# Reading an antibody interface, swap by swap

A lone tryptophan sits on a loop of the target, a DNA-binding protein from Gemmatimonadota, with leucines and charged side chains nearby. The binder facing it is an antibody Fv. Every structure and outcome here is a computational prediction, and none comes from an assay.

Target: MTKTDATHPNADAFPLVGGQALRALAHAGIRSLSELSLWTEHDLSQLHGIGPKALRLLKESLANVGRHLRLPS

Starting binder: VH: QVHLQQSGAELLRPGTSVKMSCKASGYTFERAYNGWTKQRPGHGLEWIGDIAELLGLVNYNEKFKGKATLTADKSSSTAYMQFSSLTSEDSAIYYCARVVYDIKKQAQKEYWGQGTSVTVSS VL: DIILTQDELSNPVTSGESVSISCRSSKSPVYYYGDLLPNWFLQRPGQSPQLLIYLIDNRTSGVSDRFSGSGSGTDFTLEISRVKAEDVGVYYCQQYFNTPYTFGGGTKLEIK

This is the structural model for those sequences.
Amino acid sequence: MTKTDATHPNADAFPLVGGQALRALAHAGIRSLSELSLWTEHDLSQLHGIGPKALRLLKESLANVGRHLRLPS
Amino acid sequence: QVHLQQSGAELLRPGTSVKMSCKASGYTFERAYNGWTKQRPGHGLEWIGDIAELLGLVNYNEKFKGKATLTADKSSSTAYMQFSSLTSEDSAIYYCARVVYDIKKQAQKEYWGQGTSVTVSS
Amino acid sequence: DIILTQDELSNPVTSGESVSISCRSSKSPVYYYGDLLPNWFLQRPGQSPQLLIYLIDNRTSGVSDRFSGSGSGTDFTLEISRVKAEDVGVYYCQQYFNTPYTFGGGTKLEIK
Repeated sequence: MTKTDATHPNADAFPLVGGQALRALAHAGIRSLSELSLWTEHDLSQLHGIGPKALRLLKESLANVGRHLRLPS
Repeated sequence: QVHLQQSGAELLRPGTSVKMSCKASGYTFERAYNGWTKQRPGHGLEWIGDIAELLGLVNYNEKFKGKATLTADKSSSTAYMQFSSLTSEDSAIYYCARVVYDIKKQAQKEYWGQGTSVTVSS
Repeated sequence: DIILTQDELSNPVTSGESVSISCRSSKSPVYYYGDLLPNWFLQRPGQSPQLLIYLIDNRTSGVSDRFSGSGSGTDFTLEISRVKAEDVGVYYCQQYFNTPYTFGGGTKLEIK
């Protein structure tokens, strides 16, 4: 089990987005829920294997821990 | 073309600290993280930790917590690693690597610096 | 920790032959439906590691199609066809979805 602290929330598991979405996240180098904040919604939606349902679940999971996808500049 | 330039070789005494740098040039995307890897002869490659420069989010190998400190300066595109309380076991080559994802090609790209040799003389 | 085990090649390889390099995981990870999803690196003598293949079978740009990755679960293989002198070096597998991220011990490829 991965150890967690306040500056390293790597124990924040992805929600149940399905195998295809999980492989798409891994393919993009996204290893944890907190690393999603590097990504805008637009860029994340362009990943092959990330559909609207997976995107909603990811955004909800981020919101539940007080985080969000990267805001457009 | 992305290039990572690491700071030069260090010869240090036990019990001291060292701070080494990794400067990126030619990079155009912000979705990147900079990882650090230790290589000693006969011990292979050992992940130390990484930092997502945009977020300041740091992941440490538990083995190096308290030993290594990872920081970054976004304005200069430079990542840093500081080691404290050096011993002979810290003598190694330390590599930085930058991992990015190219959305248009749907492909990962990974760039490695040339390595920084650290020698701790007893 | 996930321990990755790589076997040594028993003999130097003849130029033009094919070689298989193994990587085995000590644990079946729970993420990604139990697949390890390893990366493969080559470190040529005196050089930094170079990513060849990421996530089992994705070749990076500029890497020859003589390199291919395969496997599932805890057992993975890097295949190198028609081995050339430029392929000499140490091959490492890596996982980076469970901290601490780990490398295999390396497999040295030599040409006779």

H: and L: mark the binder's heavy and light chains, each numbered sequentially, and unprefixed residues belong to the target. Each step applies its swaps to the template, the best design so far, and is compared with it.

## CDR-H1, CDR-H2 and the light-chain loops

Q: What does H:R31Y + H:A52F do?

A: The modelled interface improves, and this becomes the template. In CDR-H1, H:Arg31 paired with Asp43 but sat near the positive Arg70. Tyrosine keeps the contacts with Leu38 and Trp39 and hydrogen-bonds to Asp43, Arg70 and the Thr40 backbone. In CDR-H2, H:Phe52 reaches Glu35 as well as Leu38. Relieved repulsion and fuller packing may both help, though the binder also repositions.

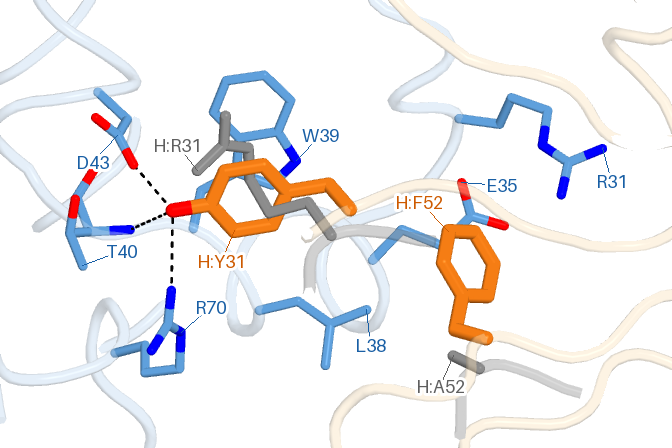
H:R31Y + H:A52F near Leu38, Trp39, Asp43 and Arg70, with old side chains gray, new ones orange and target residues blue. In every panel, a dashed line is a polar contact in that particular model; the text follows the consensus of the predictions, so the two can differ.

Q: How does H:L54V + H:L57P + H:N59R + L:Y33F fare?

A: Predicted affinity falls sharply. In CDR-H2, H:Val54 loses Leu38 and Arg70, while H:Pro57 gives up Ser34 and Glu35 and only grazes Leu38. H:Arg59 pairs with Glu35 but approaches the positive Arg31. L:Phe33 trades Gly19 for Phe14 and Ala26. Thinner packing around Leu38 is a plausible cost.

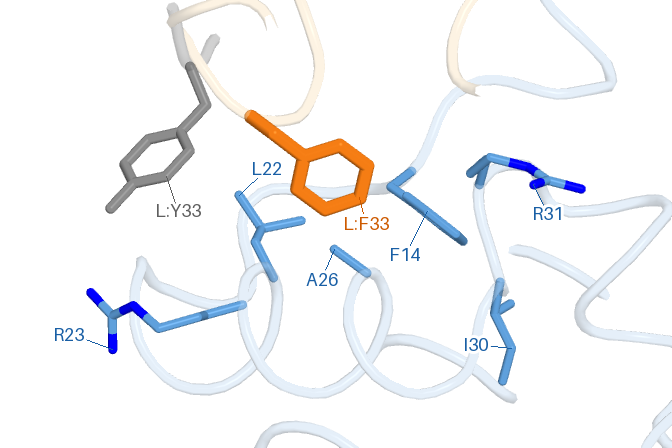
L:Y33F near Phe14, Leu22 and Ala26, with the old binder overlaid on the new pose.

Q: What about L:L55I + L:T99S?

A: Predicted affinity is essentially unchanged, so the template stays. L:Leu55 in CDR-L2 rests against Ala26 and His27, which isoleucine only brushes, while L:Leu37 picks up Arg23. Neither L:Thr99 nor its replacement holds a lasting target contact.

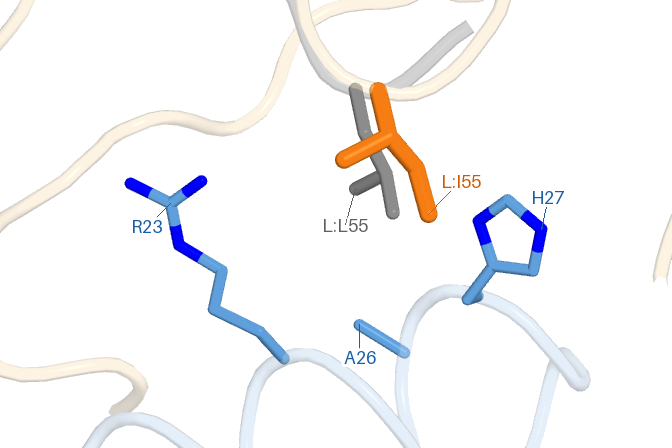
L:L55I beside Arg23, Ala26 and His27.

## Around His27 and Trp39

Q: What follows from H:Q108V + L:Y101I?

A: The variant comes out behind in the prediction. H:Gln108 in CDR-H3 hydrogen-bonds to the backbone of Ala26 and His27, which a valine side chain cannot do. In CDR-L3, isoleucine largely loses the contact L:Tyr101 makes with Arg31. Either loss could matter.

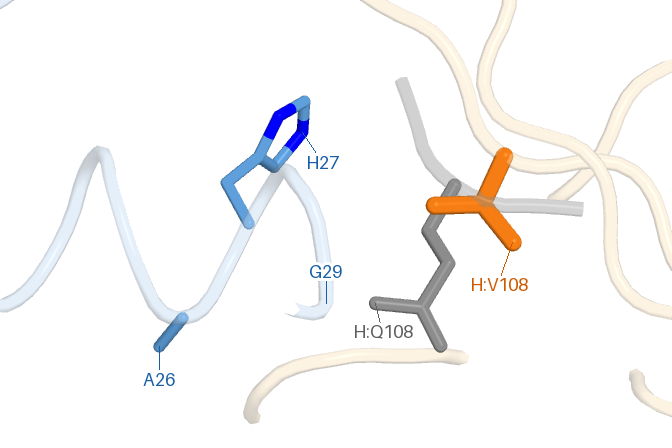
H:Q108V beside Ala26, His27 and Gly29.

Q: How does H:E30Q + H:Y31W compare?

A: Predicted affinity decreases. H:Gln30 escapes the negative Asp43 but forfeits a salt bridge to Arg70. H:Trp31 still covers Leu38 and Trp39, yet makes none of the tyrosine's hydrogen bonds, suggesting that a big ring alone is not enough.

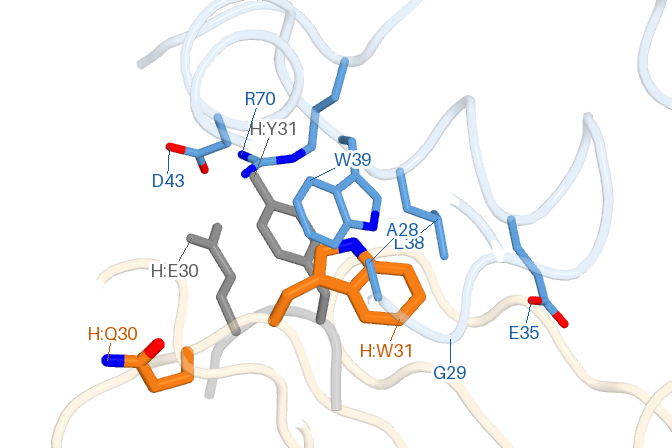
H:E30Q + H:Y31W near Leu38, Trp39, Asp43 and Arg70.

Q: What happens with H:Y33R + H:Y101R + L:Y32F + L:L55V?

A: The modelled interface deteriorates badly. H:Tyr101 in CDR-H3 lies against His27, Ala28 and Leu47, whereas arginine meets only Trp39, and a charge may suit this largely nonpolar patch poorly. H:Arg33 stays against Arg31 and adds bonds to Glu35 and the Gly29 backbone. L:Phe32 moves from Pro15 and Leu16 to Leu22, and L:Val55 keeps the leucine's partners.

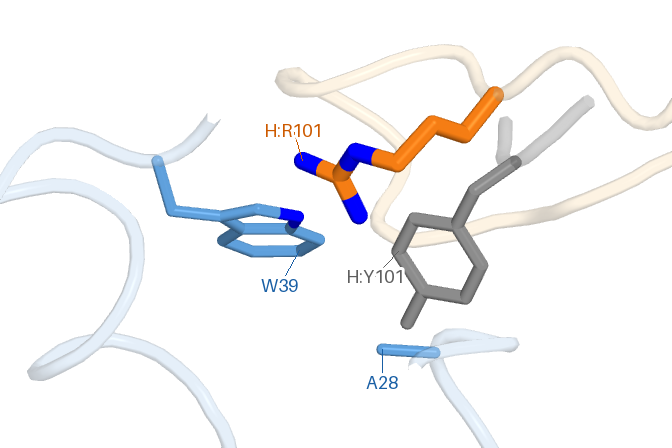
H:Y101R near Ala28 and Trp39, with the old binder superimposed on the new pose.

Q: Where does H:Y31L + L:Y54D + L:D57Y + L:N58D lead?

A: It comes out far behind in the prediction, with no reliable placement of the binder, so new contacts cannot be read. Leucine lacks H:Tyr31's hydroxyl, and aspartate replaces a framework ring that rested on His27. L:Asp57 and L:Asn58 only skimmed Arg23 and His27, respectively. The cause remains uncertain.

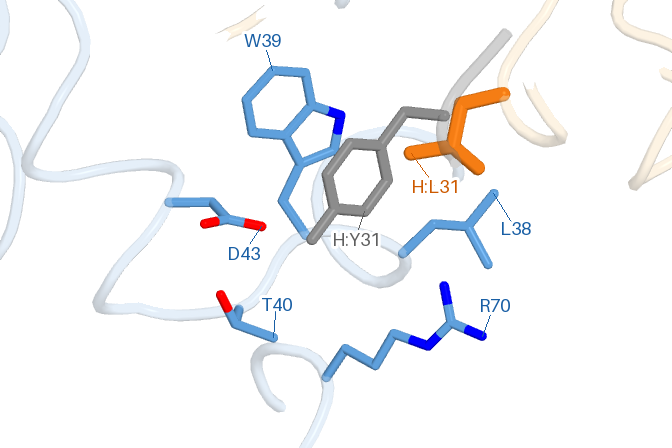
H:Y31L with Leu38, Trp39, Thr40, Asp43 and Arg70.

Q: What is the effect of H:D50Q + H:L54P + H:Y101I + L:T99V?

A: These swaps are expected to reduce affinity greatly. H:Gln50 exchanges a salt bridge to Arg31 for a hydrogen bond to Glu35, and H:Pro54 leaves Leu38 and Arg70. H:Ile101 keeps Ala28 and gains Trp39 but loses His27 and Leu47. L:Val99 stays clear of the target. The binder also moves, so the cost may be shared.

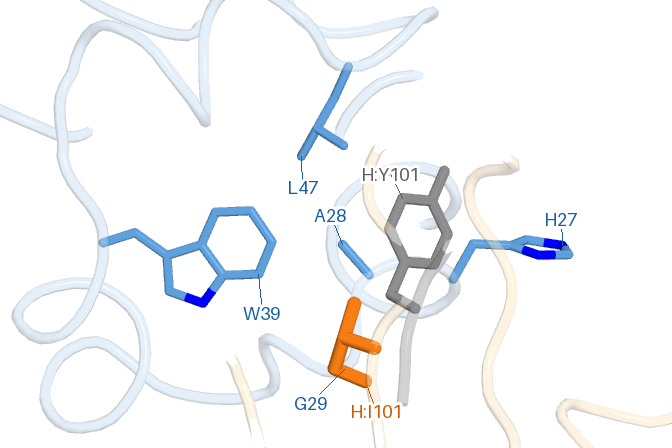
H:Y101I among His27, Ala28, Trp39 and Leu47.

## Leu38 and the neighbouring surfaces

Q: And H:L54T + L:L36R + L:Y54I + L:D57L?

A: Predicted affinity holds about level, and the template is retained. H:Thr54 loses Arg70 and most of its hold on Leu38, L:Ile54 leaves His27, and L:Arg36 makes only glancing contacts. As the binder resettles, L:Leu57 meets Arg23, H:Tyr33 bonds to Glu35 and H:Tyr31 leans on Arg70. These gains may offset the losses, so H:Leu54 is not indispensable.

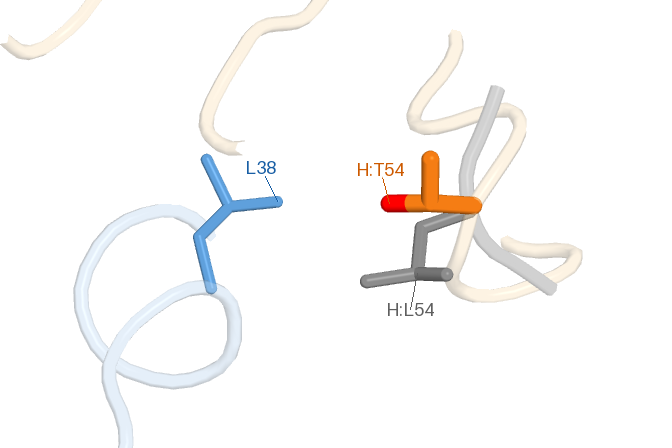
H:L54T beside Leu38, with the old binder overlaid on the new pose.

Q: What does H:Y101F + L:L55K bring?

A: Predicted affinity drops steeply. H:Phe101 keeps all the tyrosine's partners, so its contacts do not explain the result. L:Lys55 pulls back from Ala26 and His27, and elsewhere H:Tyr31 loses Leu38. Since isoleucine is tolerated at L:55 with similarly light contact, the charge is a suspect, as is the missing H:101 hydroxyl.

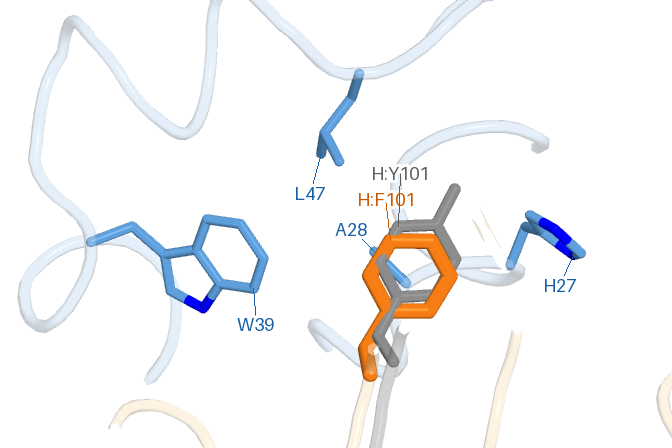
H:Y101F against His27, Ala28 and Leu47.

Q: How does H:Y31F + H:Y101W turn out?

A: The modelled interface deteriorates severely, and no trustworthy arrangement of the complex emerges. Phenylalanine lacks the hydroxyl suited to Asp43 and Arg70, while tryptophan may be too bulky beside His27 and Leu47. Both explanations are tentative.

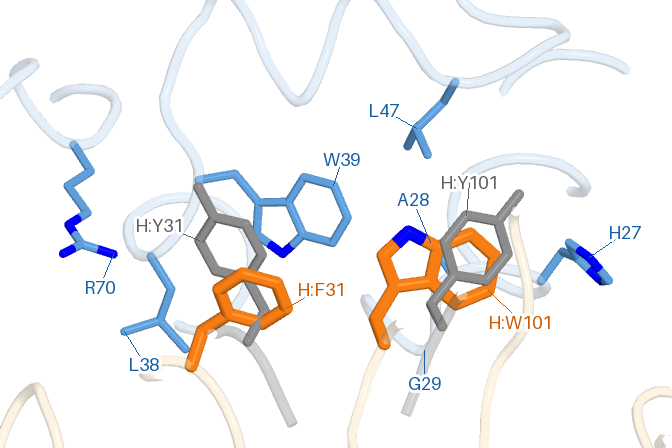
H:Y31F + H:Y101W with His27, Ala28, Leu38, Trp39, Leu47 and Arg70.

Q: What comes of H:Y33E + L:L55F?

A: The pair lands far behind in the prediction. H:Glu33 replaces ring packing on Arg31 with a salt bridge, but sits near the negative Glu35. L:Phe55 retains Ala26 and His27. The binder shifts and H:Tyr31 loses Leu38, perhaps because of repulsion or the larger ring.

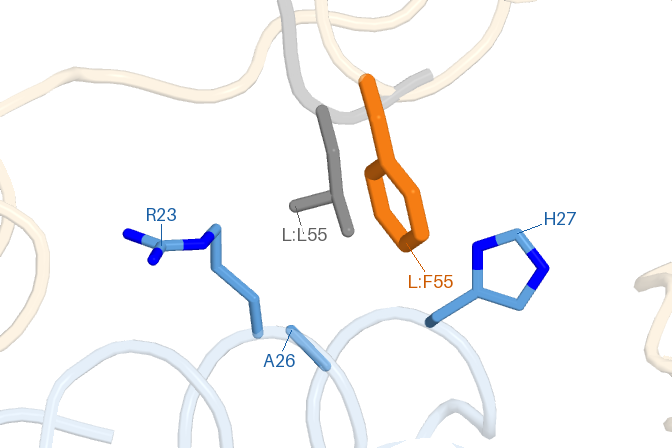
L:L55F beside Arg23, Ala26 and His27.

Q: What results from H:Y31T + H:L54G?

A: Predicted affinity decreases markedly. Threonine has a hydroxyl but apparently too little reach: it makes none of H:Tyr31's hydrogen bonds and merely skims Leu38 and Arg70. H:Gly54 loses those same residues, leaving this patch thinly covered.

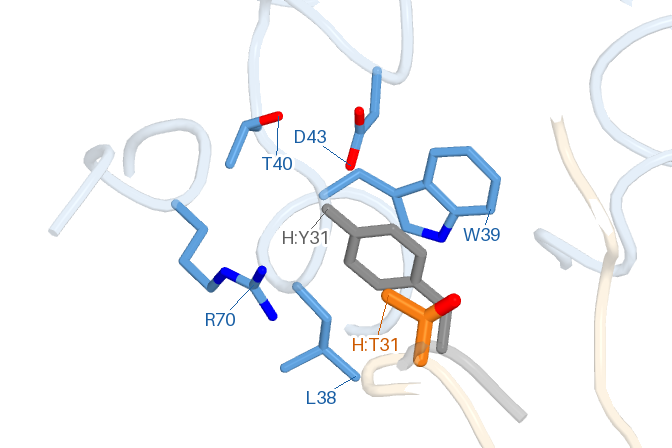
H:Y31T facing Leu38, Trp39, Thr40, Asp43 and Arg70.

## Around Arg31 and Glu35

Q: How does H:E30I + H:Y33R + H:L55G + L:Y96F perform?

A: The set is expected to enhance affinity and becomes the template. H:Ile30 removes a negative charge near Asp43, at the price of the Arg70 salt bridge. H:Arg33 adds a hydrogen bond to the Gly29 backbone and still lies against Arg31 despite their shared charge. H:Gly55 mostly releases Leu38. L:Phe96 keeps Arg31 and gains a backbone-to-backbone hydrogen bond with Met1. No swap can take sole credit, and H:Y33R also appeared in a much poorer variant.

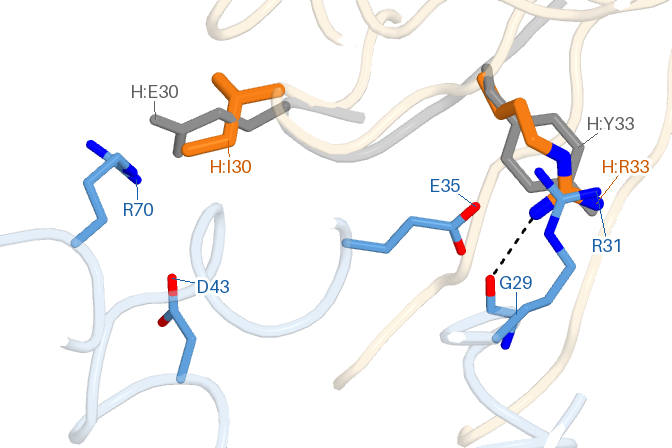
H:E30I + H:Y33R near Gly29, Arg31, Asp43 and Arg70.

Q: What does H:D50Y + L:Y33F + L:L37M + L:Y54L change?

A: Predicted affinity hardly moves, so the template stands. H:Tyr50 gives up the Arg31 salt bridge but turns an unfavorable approach to Glu35 into packing and a hydrogen bond, plausibly an even trade. L:Phe33 keeps Gly19 and exchanges Leu16 and Gly18 for Leu22. L:Met37 remains peripheral, and L:Leu54 covers His27 as tyrosine did.

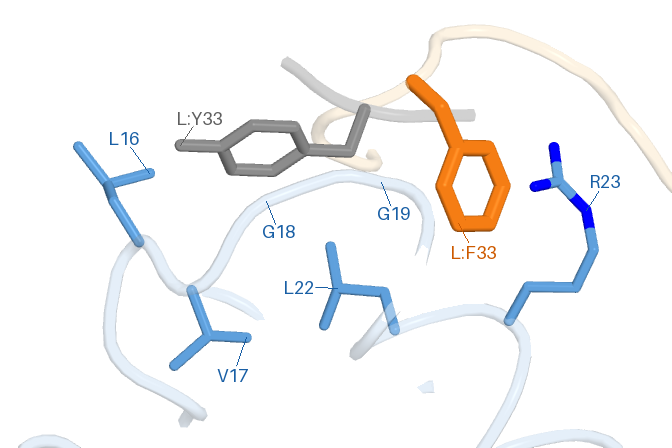
L:Y33F near Leu16, Gly18, Gly19 and Leu22.

## What the target wants

The best design overall carries H:E30I + H:R31Y + H:Y33R + H:A52F + H:L55G + L:Y96F. It comes out ahead of the start in the prediction, with moderate confidence in its modelled interface.

Final binder: VH: QVHLQQSGAELLRPGTSVKMSCKASGYTFIYARNGWTKQRPGHGLEWIGDIFELGGLVNYNEKFKGKATLTADKSSSTAYMQFSSLTSEDSAIYYCARVVYDIKKQAQKEYWGQGTSVTVSS VL: DIILTQDELSNPVTSGESVSISCRSSKSPVYYYGDLLPNWFLQRPGQSPQLLIYLIDNRTSGVSDRFSGSGSGTDFTLEISRVKAEDVGVYYCQQFFNTPYTFGGGTKLEIK

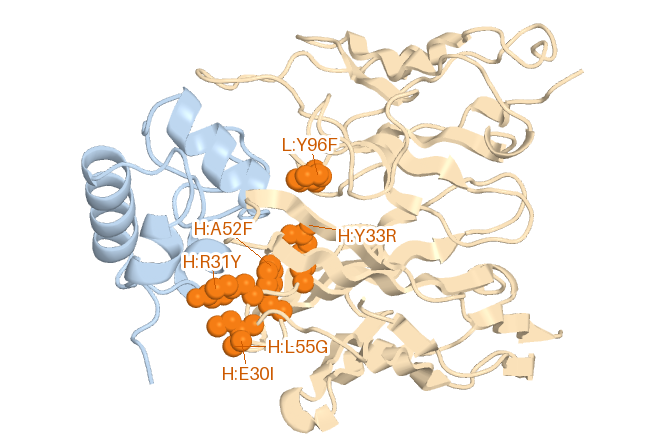
The whole final complex, with the target pale blue, the binder pale orange and side chains that differ from the start as orange spheres.

The predictions favor tyrosine at H:31, with a ring for Leu38 and Trp39 and a hydroxyl within reach of Asp43 and Arg70. They also favor tyrosine at H:101, against His27, Ala28 and Leu47. Every variant replacing either tyrosine fares worse, though always alongside other swaps.

Around these, the favored design places hydrophobic H:Phe52 and H:Leu54 on Leu38 and H:Leu57 on Ser34 and Glu35. Polar H:Gln108 and H:Arg33 bond to target backbone, the rings of L:Phe96 and L:Tyr101 meet Arg31, and a medium-sized aliphatic residue at L:55 faces Ala26 and His27. H:50, L:33, L:54 and L:99 appear more flexible.

The predictions argue against stripping several contacts from Leu38 at once, introducing charge at H:101 or L:55, or placing an acid at H:33. With Arg31 near Glu35 and Asp43 near Arg70, a new salt bridge can bring a repulsion with it, so check both neighbours before adding a charge.